Exposed β-strand edges pose a double chemical problem: their backbone groups need hydrogen-bond partners in register, while the nonpolar side chains beside them need cover from water. This site, on filamentous hemagglutinin from Burkholderiaceae, presented two such edges flanked by glycine-containing loops.

Target sequence: MRATAAIMTVVMYFTPAMLLADQAAHAAPPIVDPRAPVQFQPTITQTGAGVPAVNITAPNAAGLSVNQYSSFGVDAGTGLVLNNSLVSGTPLLGGALDANPNLAGRTATTILNQVTSTAPAILAGPLEVFGSPASVIVAAPNGVSVSGLSLTNAPGFVLTTGVPQFITGPGGAATSFANAGAVAFAVSSGNVSINGAPGSTGANGPGAGIEGTVGNIDLIGQSVSLNAPLYANQAVHVITGNQTVTPTSGSGSAYGTSNVVAGQPGAVAVDASAFGSITAGQVFIVSTAAGQGVNLQGPLAATAGNVSVNAAGDIVVGKTFGSENVRQPGAAAQSRARIDEHCHGQSDRRRERFLLRLLGMAGLAHARGHPFAHGRGKPDS

Starting minibinder: MIRLLILNVPKKGDPSKIVKIKVKALNEDELKVTYEDGTTKIVSAKDPLEFEDSASKIKIQPL

Structure prediction before any mutation:
């Protein structure tokens, strides 16, 4: 009896310290929501090197895998693997990983990670899609916070505080999971915040907020705070407001907005600070909340298209025109008619100030009357 | 850096209409502004710009 009591005392005494040390050294893996439908419950495992891995759920006919969690995040110390492989192998993050048995012979094209609790999603470090490439969606109604995230094998990346809604396809009607061809987002709250990795701040500001992706980055919430650089090879969408955000099939922005609810006037809906830069093929910023501002203080580089801002409130654009090594358009600098006709014709391709992405004659939404919310200008005094 | 910035805001007095303002950097020091009516103006990138025809305030701050 005395030995049993001593053993229990020692266990109780060390247990809190061991849990704290584990939190400091390793990330907790994502926690599956045990109350979710079984078809939306992934399996949590590890690679042979101890990297957390998610055996994602079987995709539907359109390639959508839906994974529901009470807690979701990526820890900088370990990273995270999303297992979209029909074959065993070794992820770039390291360690052997078996084929995902949940896939039932089909790989996903879209991996939805939905937080069903009130917890925010917190993402830092490397996130890898192992196996077939797939777009990754992280949906957390109470917030998404990034602190230096690198993506591997994900053509698209969506961070949202919107609740996912299944639709038949782009612009389509509400449907069941089995018939879902796309996902819309019902936004009612929450901030998407992008920061650099802790301790990454140097003379030139923080390290990247999000990098490594080969395609699109979409930030969709009631508000968006950008304090570190975003790098995308194709489009960046920043879409704010309490509303339904729906994928579309038209030219221009990949998203439409509907069911817009008024926000608090005077708030800042999109806040890109001095280090909050965007480098992408093209950039779409849409703020639908009347009287809420858009503040863009960091550099904006559209390498193949334009930066389009549609706002229902005030727009402030900071030092984006002179903060970097910019080659002058066409070297001529000042031929009003010729510069305009050149830009109208195909000039976006020759804007050496941007990395490669051509908008061409049919530059997406910016050339064809972008959708517009509202706002107002300040009178001259 | 931006070569063409497109700003779309509601028109003052008629929120069903859009004021589209295009801003193009010509060099480190100069911006070309194209207004809704198609007129253009070359302005210093060092000066703040404000637009009065929109219901929103649109401000391009200096370096």
């Amino acid at each position: 009896m005395r030995a049993t009591a001593a053993i229990m005392t020692v266990v109780m005494y060390f247990t809190p310290a061991m849990l704290l040390a584990d939190q400091a050294a390793h990330a907790a893996p994502p926690i599956v929501d045990p109350r979710a439908p079984v078809q939306f419950q992934p399996t949590i495992t590890q690679t042979g090197a101890g990297v957390p891995a998610v055996n994602i759920t079987a995709p539907n006919a359109a390639g959508l895998s839906v994974n529901q969690y009470s807690s979701f995040g990526v820890d900088a110390g370990t990273g995270l693997v999303l297992n979209n492989s029909l074959v065993s192998g070794t992820p770039l993050l390291g360690g052997a990983l078996d084929a995902n048995p949940n896939l039932a012979g089909r790989t996903a094209t879209t991996i939805l990670n939905q937080v069903t609790s009130t917890a925010p999603a917190i993402l830092a470090g490397p996130l890898e899609v192992f196996g077939s490439p797939a777009s990754v969606i992280v949906a957390a109604p109470n917030g998404v916070s990034v602190s230096g995230l690198s993506l591997t094998n994900a053509p698209g990346f969506v961070l949202t505080t919107g609740v996912p809604q299944f639709i038949t396809g782009p612009g389509g009607a509400a449907t069941s999971f089995a018939n879902a061809g796309a996902v819309a987002f019902a936004v009612s709250s929450g901030n998407v915040s992008i920061n650099g990795a802790p301790g990454s701040t140097g003379a030139n500001g923080p390290g990247a907020g999000i990098e490594g992706t080969v395609g699109n980055i979409d930030l969709i919430g009631q508000s968006v705070s950008l304090n570190a650089p975003l790098y995308a090879n194709q489009a960046v969408h920043v879409i704010t407001g309490n509303q339904t955000v729906t994928p579309t099939s038209g030219s221009g922005s990949a998203y439409g907005t509907s069911n817009v609810v008024a926000g608090q006037p005077g708030a800042v809906a999109v806040d890109a600070s001095a280090f909050g830069s965007i480098t992408a093929g093209q950039v779409f910023i849409v703020s639908t909340a009347a009287g809420q501002g858009v503040n863009l203080q960091g550099p904006l580089a559209a390498t193949a298209g334009n930066v389009s801002v549609n706002a229902a409130g005030d727009i402030v654009v900071g030092k984006t025109f002179g903060s970097e090594n910019v080659r002058q358009p066409g070297a001529a600098a000042q031929s009003r008619a010729r510069i305009d006709e050149h830009c109208h014709g195909q000039s976006d391709r020759r804007r050496e100030r941007f990395l490669l992405r051509l908008l061409g004659m049919a530059g997406l939404a910016h050339a064809r009357g972008h959708p517009f919310a509202h706002g107002r200008g300040k009178p001259d005094s | 850096m931006i070569r063409l910035l497109i700003l779309n805001v509601p028109k003052k007095g008629d929120p069903s209409k859009i004021v589209k303002i295009k801003v193009k950097a010509l060099n480190e020091d100069e911006l070309k502004v194209t207004y809704e009516d198609g007129t253009t103006k070359i302005v210093s990138a060092k000066d703040p710009l404000e637009f009065e025809d929109s219901a929103s305030k649109i401000k391009i701050q200096p370096l």

The binder's residues run from 1 to 63, so every three-digit residue number below belongs to the target. Initially, binder residues 4 to 8 paired with the target backbone from Val307 to Ala311, and residues 57 to 61 paired with Ile315 and Val317. Several nonpolar binder side chains surrounded Phe321. All structures, gains, losses and ties described here were computed, not measured.

## Round 1: positions 52 and 63

With lysine in place of Glu52 and aspartate in place of Leu63, the binder was more likely to bind, by the model. Asp63 lay against Lys319 as leucine had, plausibly adding charge attraction, while position 52 had no steady target contact in either form. The pose shifted, and Val9 and Ser56 lost their packing against Ile315 and Gly313, respectively. Neither mutation was tested alone, and both entered the working design.

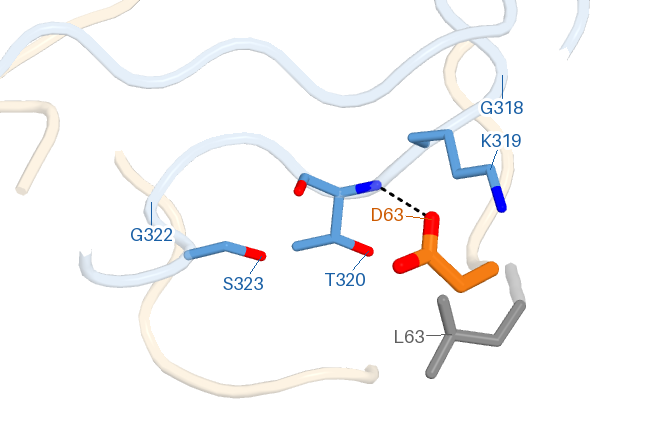
Aspartate (new, orange) in place of Leu63 (old, gray), with target residues including Gly318, Lys319 and Thr320 in blue. Throughout, dashed lines are the polar contacts of just the one model drawn; a bond that most other predictions lack is treated as absent in the text.

## Round 2: positions 4 and 7

Aspartate in place of Leu4 and tyrosine in place of Leu7 made predicted binding far less likely. Asp4 kept its backbone hydrogen bonds but lost leucine's packing against Asn306. Tyr7 reached beyond Val309 to Ile315 and Val317, yet the binder shifted and Ala25 left Phe321. Burying a hydroxyl among nonpolar residues may have been costly. Both mutations were dropped.

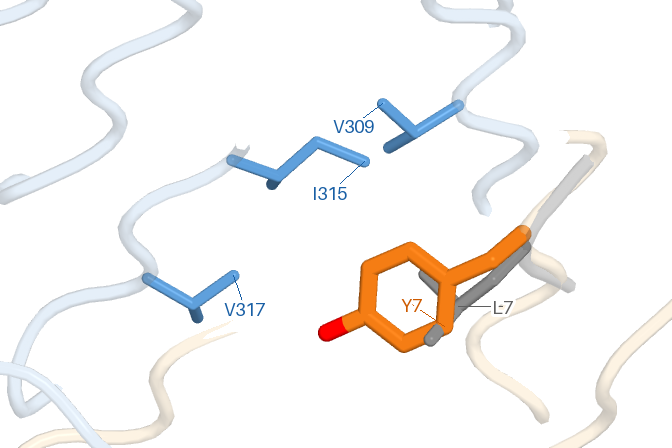
Tyrosine in place of Leu7 beside target Val309, Ile315 and Val317, with the old binder overlaid on the new pose.

## Round 3: positions 56, 57, 59 and 63

This round put proline in place of Ser56, serine in place of Lys57, glutamine in place of Lys59 and leucine in place of Asp63. The model rated the variant far less likely to bind. It adopted a different pose, without the hydrogen bond from Ser56 to Gly313 or the contact between position 63 and Lys319. Although Ser57 hydrogen-bonded to Asp314, removing a positive charge beside that acid may also have hurt. The working design was unchanged.

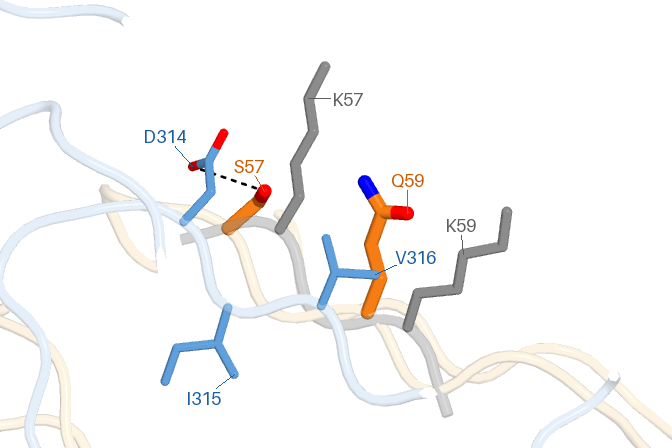
Glutamine in place of Lys59 and serine in place of Lys57, overlaid near target Asp314, Ile315 and Val316.

## Round 4: positions 1, 2, 10 and 61

A variant with histidine in place of Met1, glutamate in place of Ile2, tryptophan in place of Pro10 and isoleucine in place of Gln61 was computed to be far less likely to bind. Ile2 had covered Ala302, Val307 and Phe321, whereas Glu2 only grazed Asn306. Losing that nonpolar cover probably outweighed the added contacts of Trp10 with Ala290 and of Ile61 with Gln297, Val316 and Lys319. None was retained.

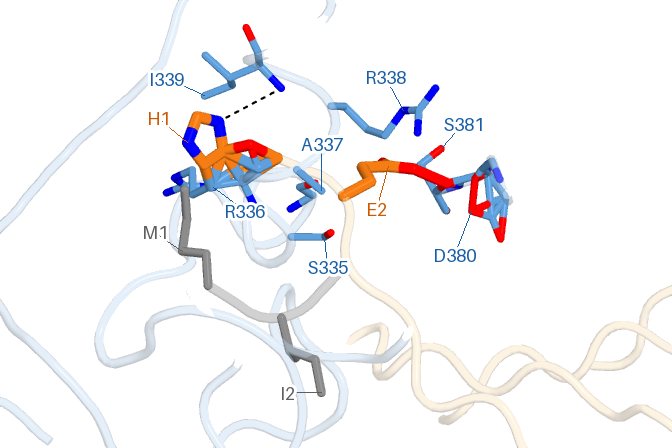
Histidine in place of Met1 and glutamate in place of Ile2, overlaid with target residues including Ser335, Arg336 and Asp380.

## Round 5: positions 1 and 60

Glutamine in place of Met1, with valine in place of Ile60, lowered the modelled likelihood of binding. Met1 had brushed the target around Thr303 and Asn325, but Gln1 found no lasting partner. Position 60 remained marginal to the interface. The pose shifted, but such faint contacts did not clearly explain the decline, and the pair was set aside.

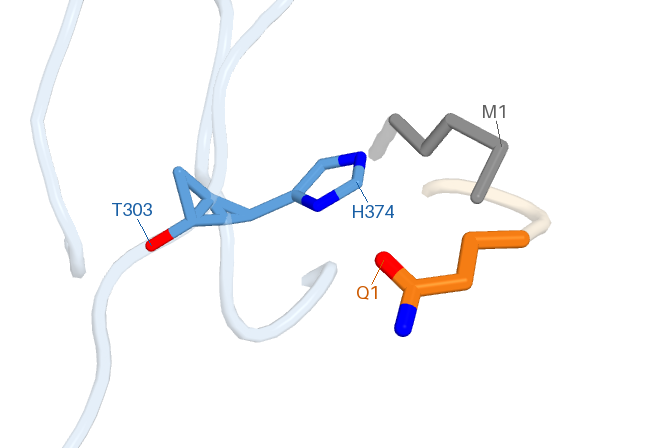
Glutamine in place of Met1, overlaid with target Thr303 and His374.

## Round 6: positions 3, 4, 6 and 23

Lysine in place of Arg3, valine in place of Leu4, tyrosine in place of Ile6 and leucine in place of Val23 left the binder about as likely to bind, by the model. Tyr6 and Leu23 preserved their predecessors' contacts. Positions 3 and 4 lost backbone hydrogen bonds and Ala25 left Phe321, perhaps offset by Lys3 meeting Phe321 and Leu5 reaching Val317. The working design stood.

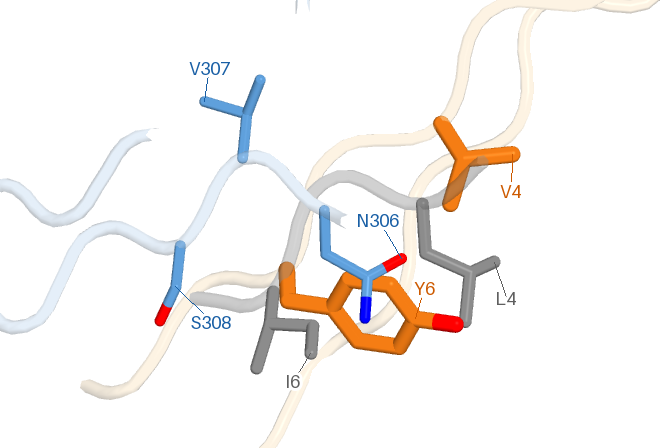
Tyrosine in place of Ile6 and valine in place of Leu4, beside target Asn306, Val307 and Ser308.

## Round 7: positions 5 and 59

With serine in place of Leu5 and tryptophan in place of Lys59, binding was predicted to be far less likely. The variant could not be placed reliably, so its contacts were unknown. Leu5 had rested on Val307 and Phe321, a surface that small, polar serine would presumably cover poorly, though tryptophan may have contributed. Neither mutation was kept.

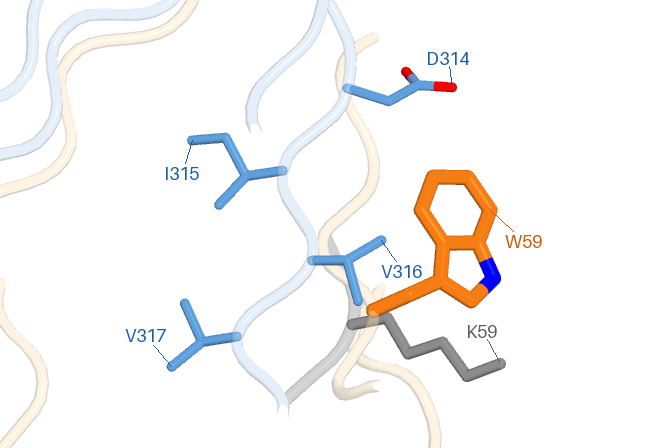
Tryptophan in place of Lys59, laid onto the earlier pose beside target Asp314 through Val317.

## Round 8: positions 25 and 59

Arginine in place of both Ala25 and Lys59 made the binder more likely to bind, according to the model. Arg25 kept the contact with Phe321 and extended to Gly322, while Arg59 preserved the backbone pairing with Ile315 and Val317. The longer reach at position 25 offered a possible explanation, although the pose also shifted and neither mutation was isolated. Both joined the working design.

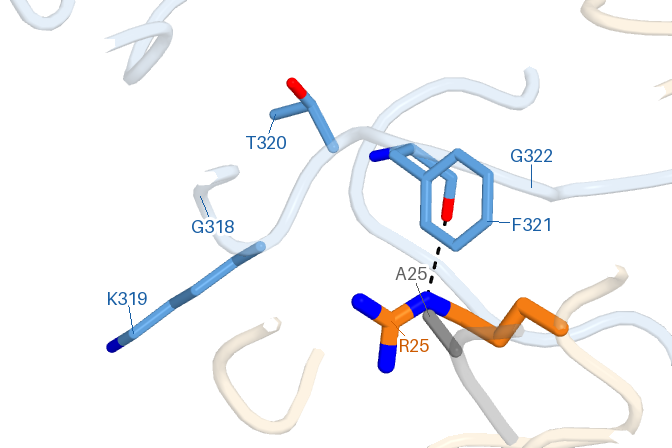
Arginine in place of Ala25, beside target Gly318 through Gly322.

## Round 9: positions 6 and 7

Tyrosine in place of Ile6 and phenylalanine in place of Leu7 gave a variant that the model judged less likely to bind. Tyr6 again matched isoleucine's contacts. Phe7 added Ile315 and Val317, but the pose moved and Val23 lost Phe321. Together with round 2, this suggested that a ring at position 7 might pry the binder's second strand away from Phe321. The pair was discarded.

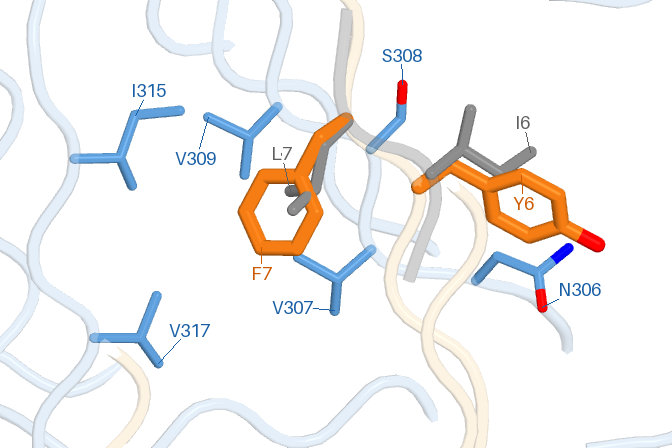
Tyrosine in place of Ile6 and phenylalanine in place of Leu7, overlaid near target Asn306, Ser308, Val309 and Ile315.

## Round 10: positions 8 and 25

Given valine in place of Asn8 and tryptophan in place of Arg25, the binder was far less likely to bind in the model. Val8 retained the backbone pairing, but its nonpolar side chain could not replace the hydrogen bond to Asn310. Trp25 touched Phe321 without reaching Gly322, and Gln61 lost Gly318. Either position may have needed its polar group, and both were left as before.

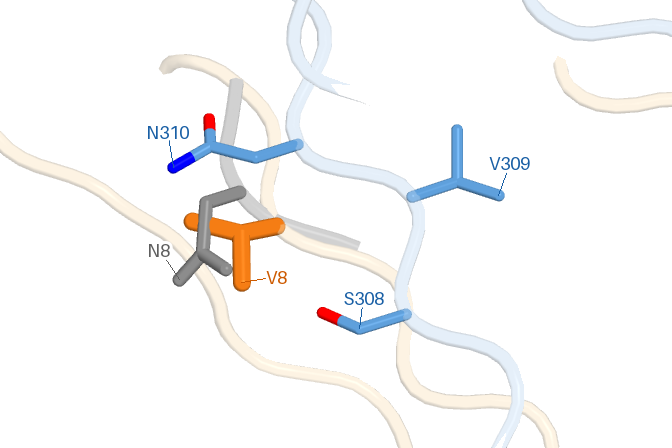
Valine in place of Asn8, beside target Ser308, Val309 and Asn310.

## Round 11: positions 5, 7, 8 and 28

Methionine in place of Leu5, isoleucine in place of Leu7, aspartate in place of Asn8 and proline in place of Glu28 reduced the computed likelihood of binding. Met5 spread onto Val309 and Val317, but Ile7 only skimmed Val309 and Ile315, and Asp8 lost the hydrogen bond to Asn310. Those losses may have dominated. Position 28 stayed outside the interface, and the working design did not change.

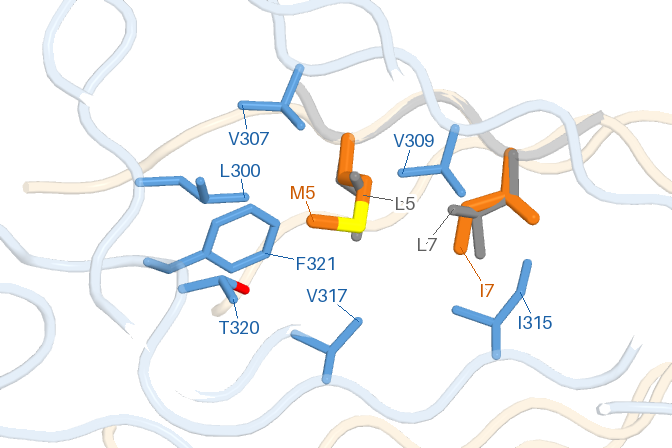
Methionine in place of Leu5 and isoleucine in place of Leu7, overlaid near target Val307, Val309, Ile315 and Phe321.

## Round 12: positions 1, 3, 26 and 59

This round put arginine in place of Met1, phenylalanine in place of both Arg3 and Leu26, and leucine in place of Arg59. By the model, the result was more likely to bind. Met1 had touched Val326, whereas Arg1 hydrogen-bonded to the backbone of Ala302, Ala304 and Gly305. Phe3 traded arginine's contacts with Thr303 and Gly305 for a nonpolar patch comprising Leu300, Ala301, Ala302, Val307 and Phe321.

Leu59 added packing against Val316, while position 26 had no steady contact. In the shifted pose, Val9 regained Ile315 and Ser56 settled against Gly313 and Asp314, although Ile6 left Asn306. The gain plausibly combined greater nonpolar burial with new hydrogen bonds, and all four mutations were carried forward.

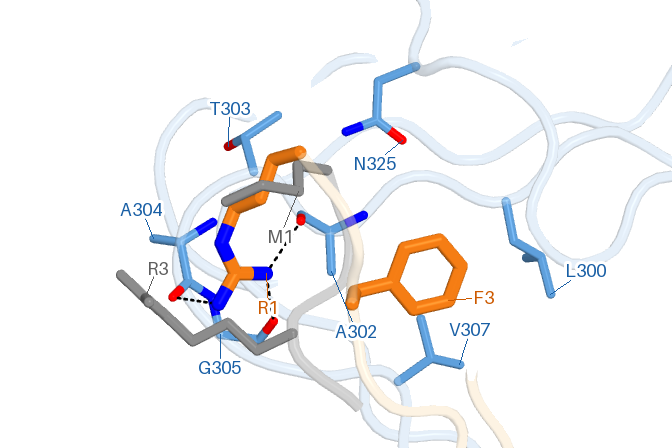
Phenylalanine in place of Arg3 and arginine in place of Met1, overlaid near target Leu300, Ala302 through Gly305, and Val307.

## Round 13: positions 9 and 56

Alanine in place of Val9 and glutamine in place of Ser56 made modelled binding far less likely. No dependable pose emerged. Alanine may have been too short to cover Ile315, or glutamine too long to reproduce serine's hydrogen bond to Gly313. Neither was adopted.

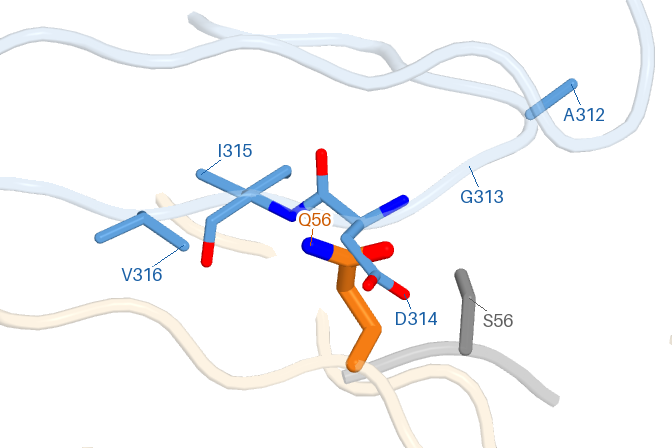
Glutamine in place of Ser56, laid onto the earlier pose beside target Ala312 through Val316.

## The resulting design

The working design from round 12 was the best overall, with a confidently predicted interface and a far higher modelled likelihood of binding than the start. It carried the mutations to Arg1, Phe3, Arg25, Phe26, Lys52, Leu59 and Asp63.

Final sequence: RIFLLILNVPKKGDPSKIVKIKVKRFNEDELKVTYEDGTTKIVSAKDPLEFKDSASKILIQPD

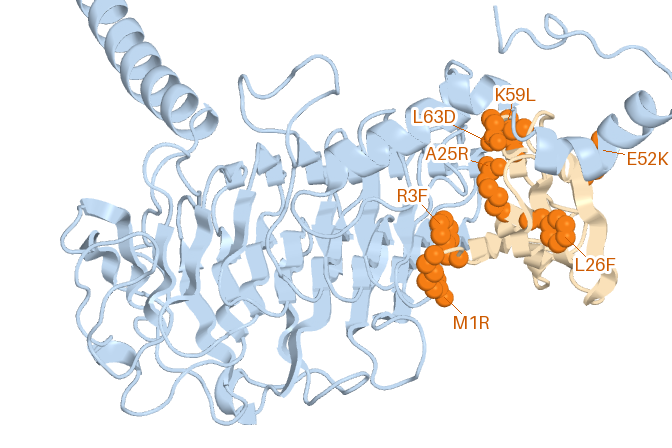
The final complex, with the target in pale blue, the binder in pale orange and side chains differing from the start as orange spheres.

The predictions favored a binder that paired with both target edges, through positions 4, 6 and 8 on one side and 57, 59 and 61 on the other. Nonpolar cover came from aliphatic residues at 5, 7, 9, 23 and 31, joined by phenylalanine at 3 and leucine at 59. Around the rim, the preferred design used hydrogen-bonding side chains: asparagine at 8 for Asn310, serine at 56 for Gly313, and arginines at 1 and 25 for loop backbone.

Because mutations came in groups, the features to avoid remained inferences: acids at 2 or 4, rings at 7, a small polar residue at 5, a shorter side chain at 9, and replacements that removed the side-chain hydrogen bonds at 8 or 56. Extra contacts at one position did not reliably make predicted binding more likely.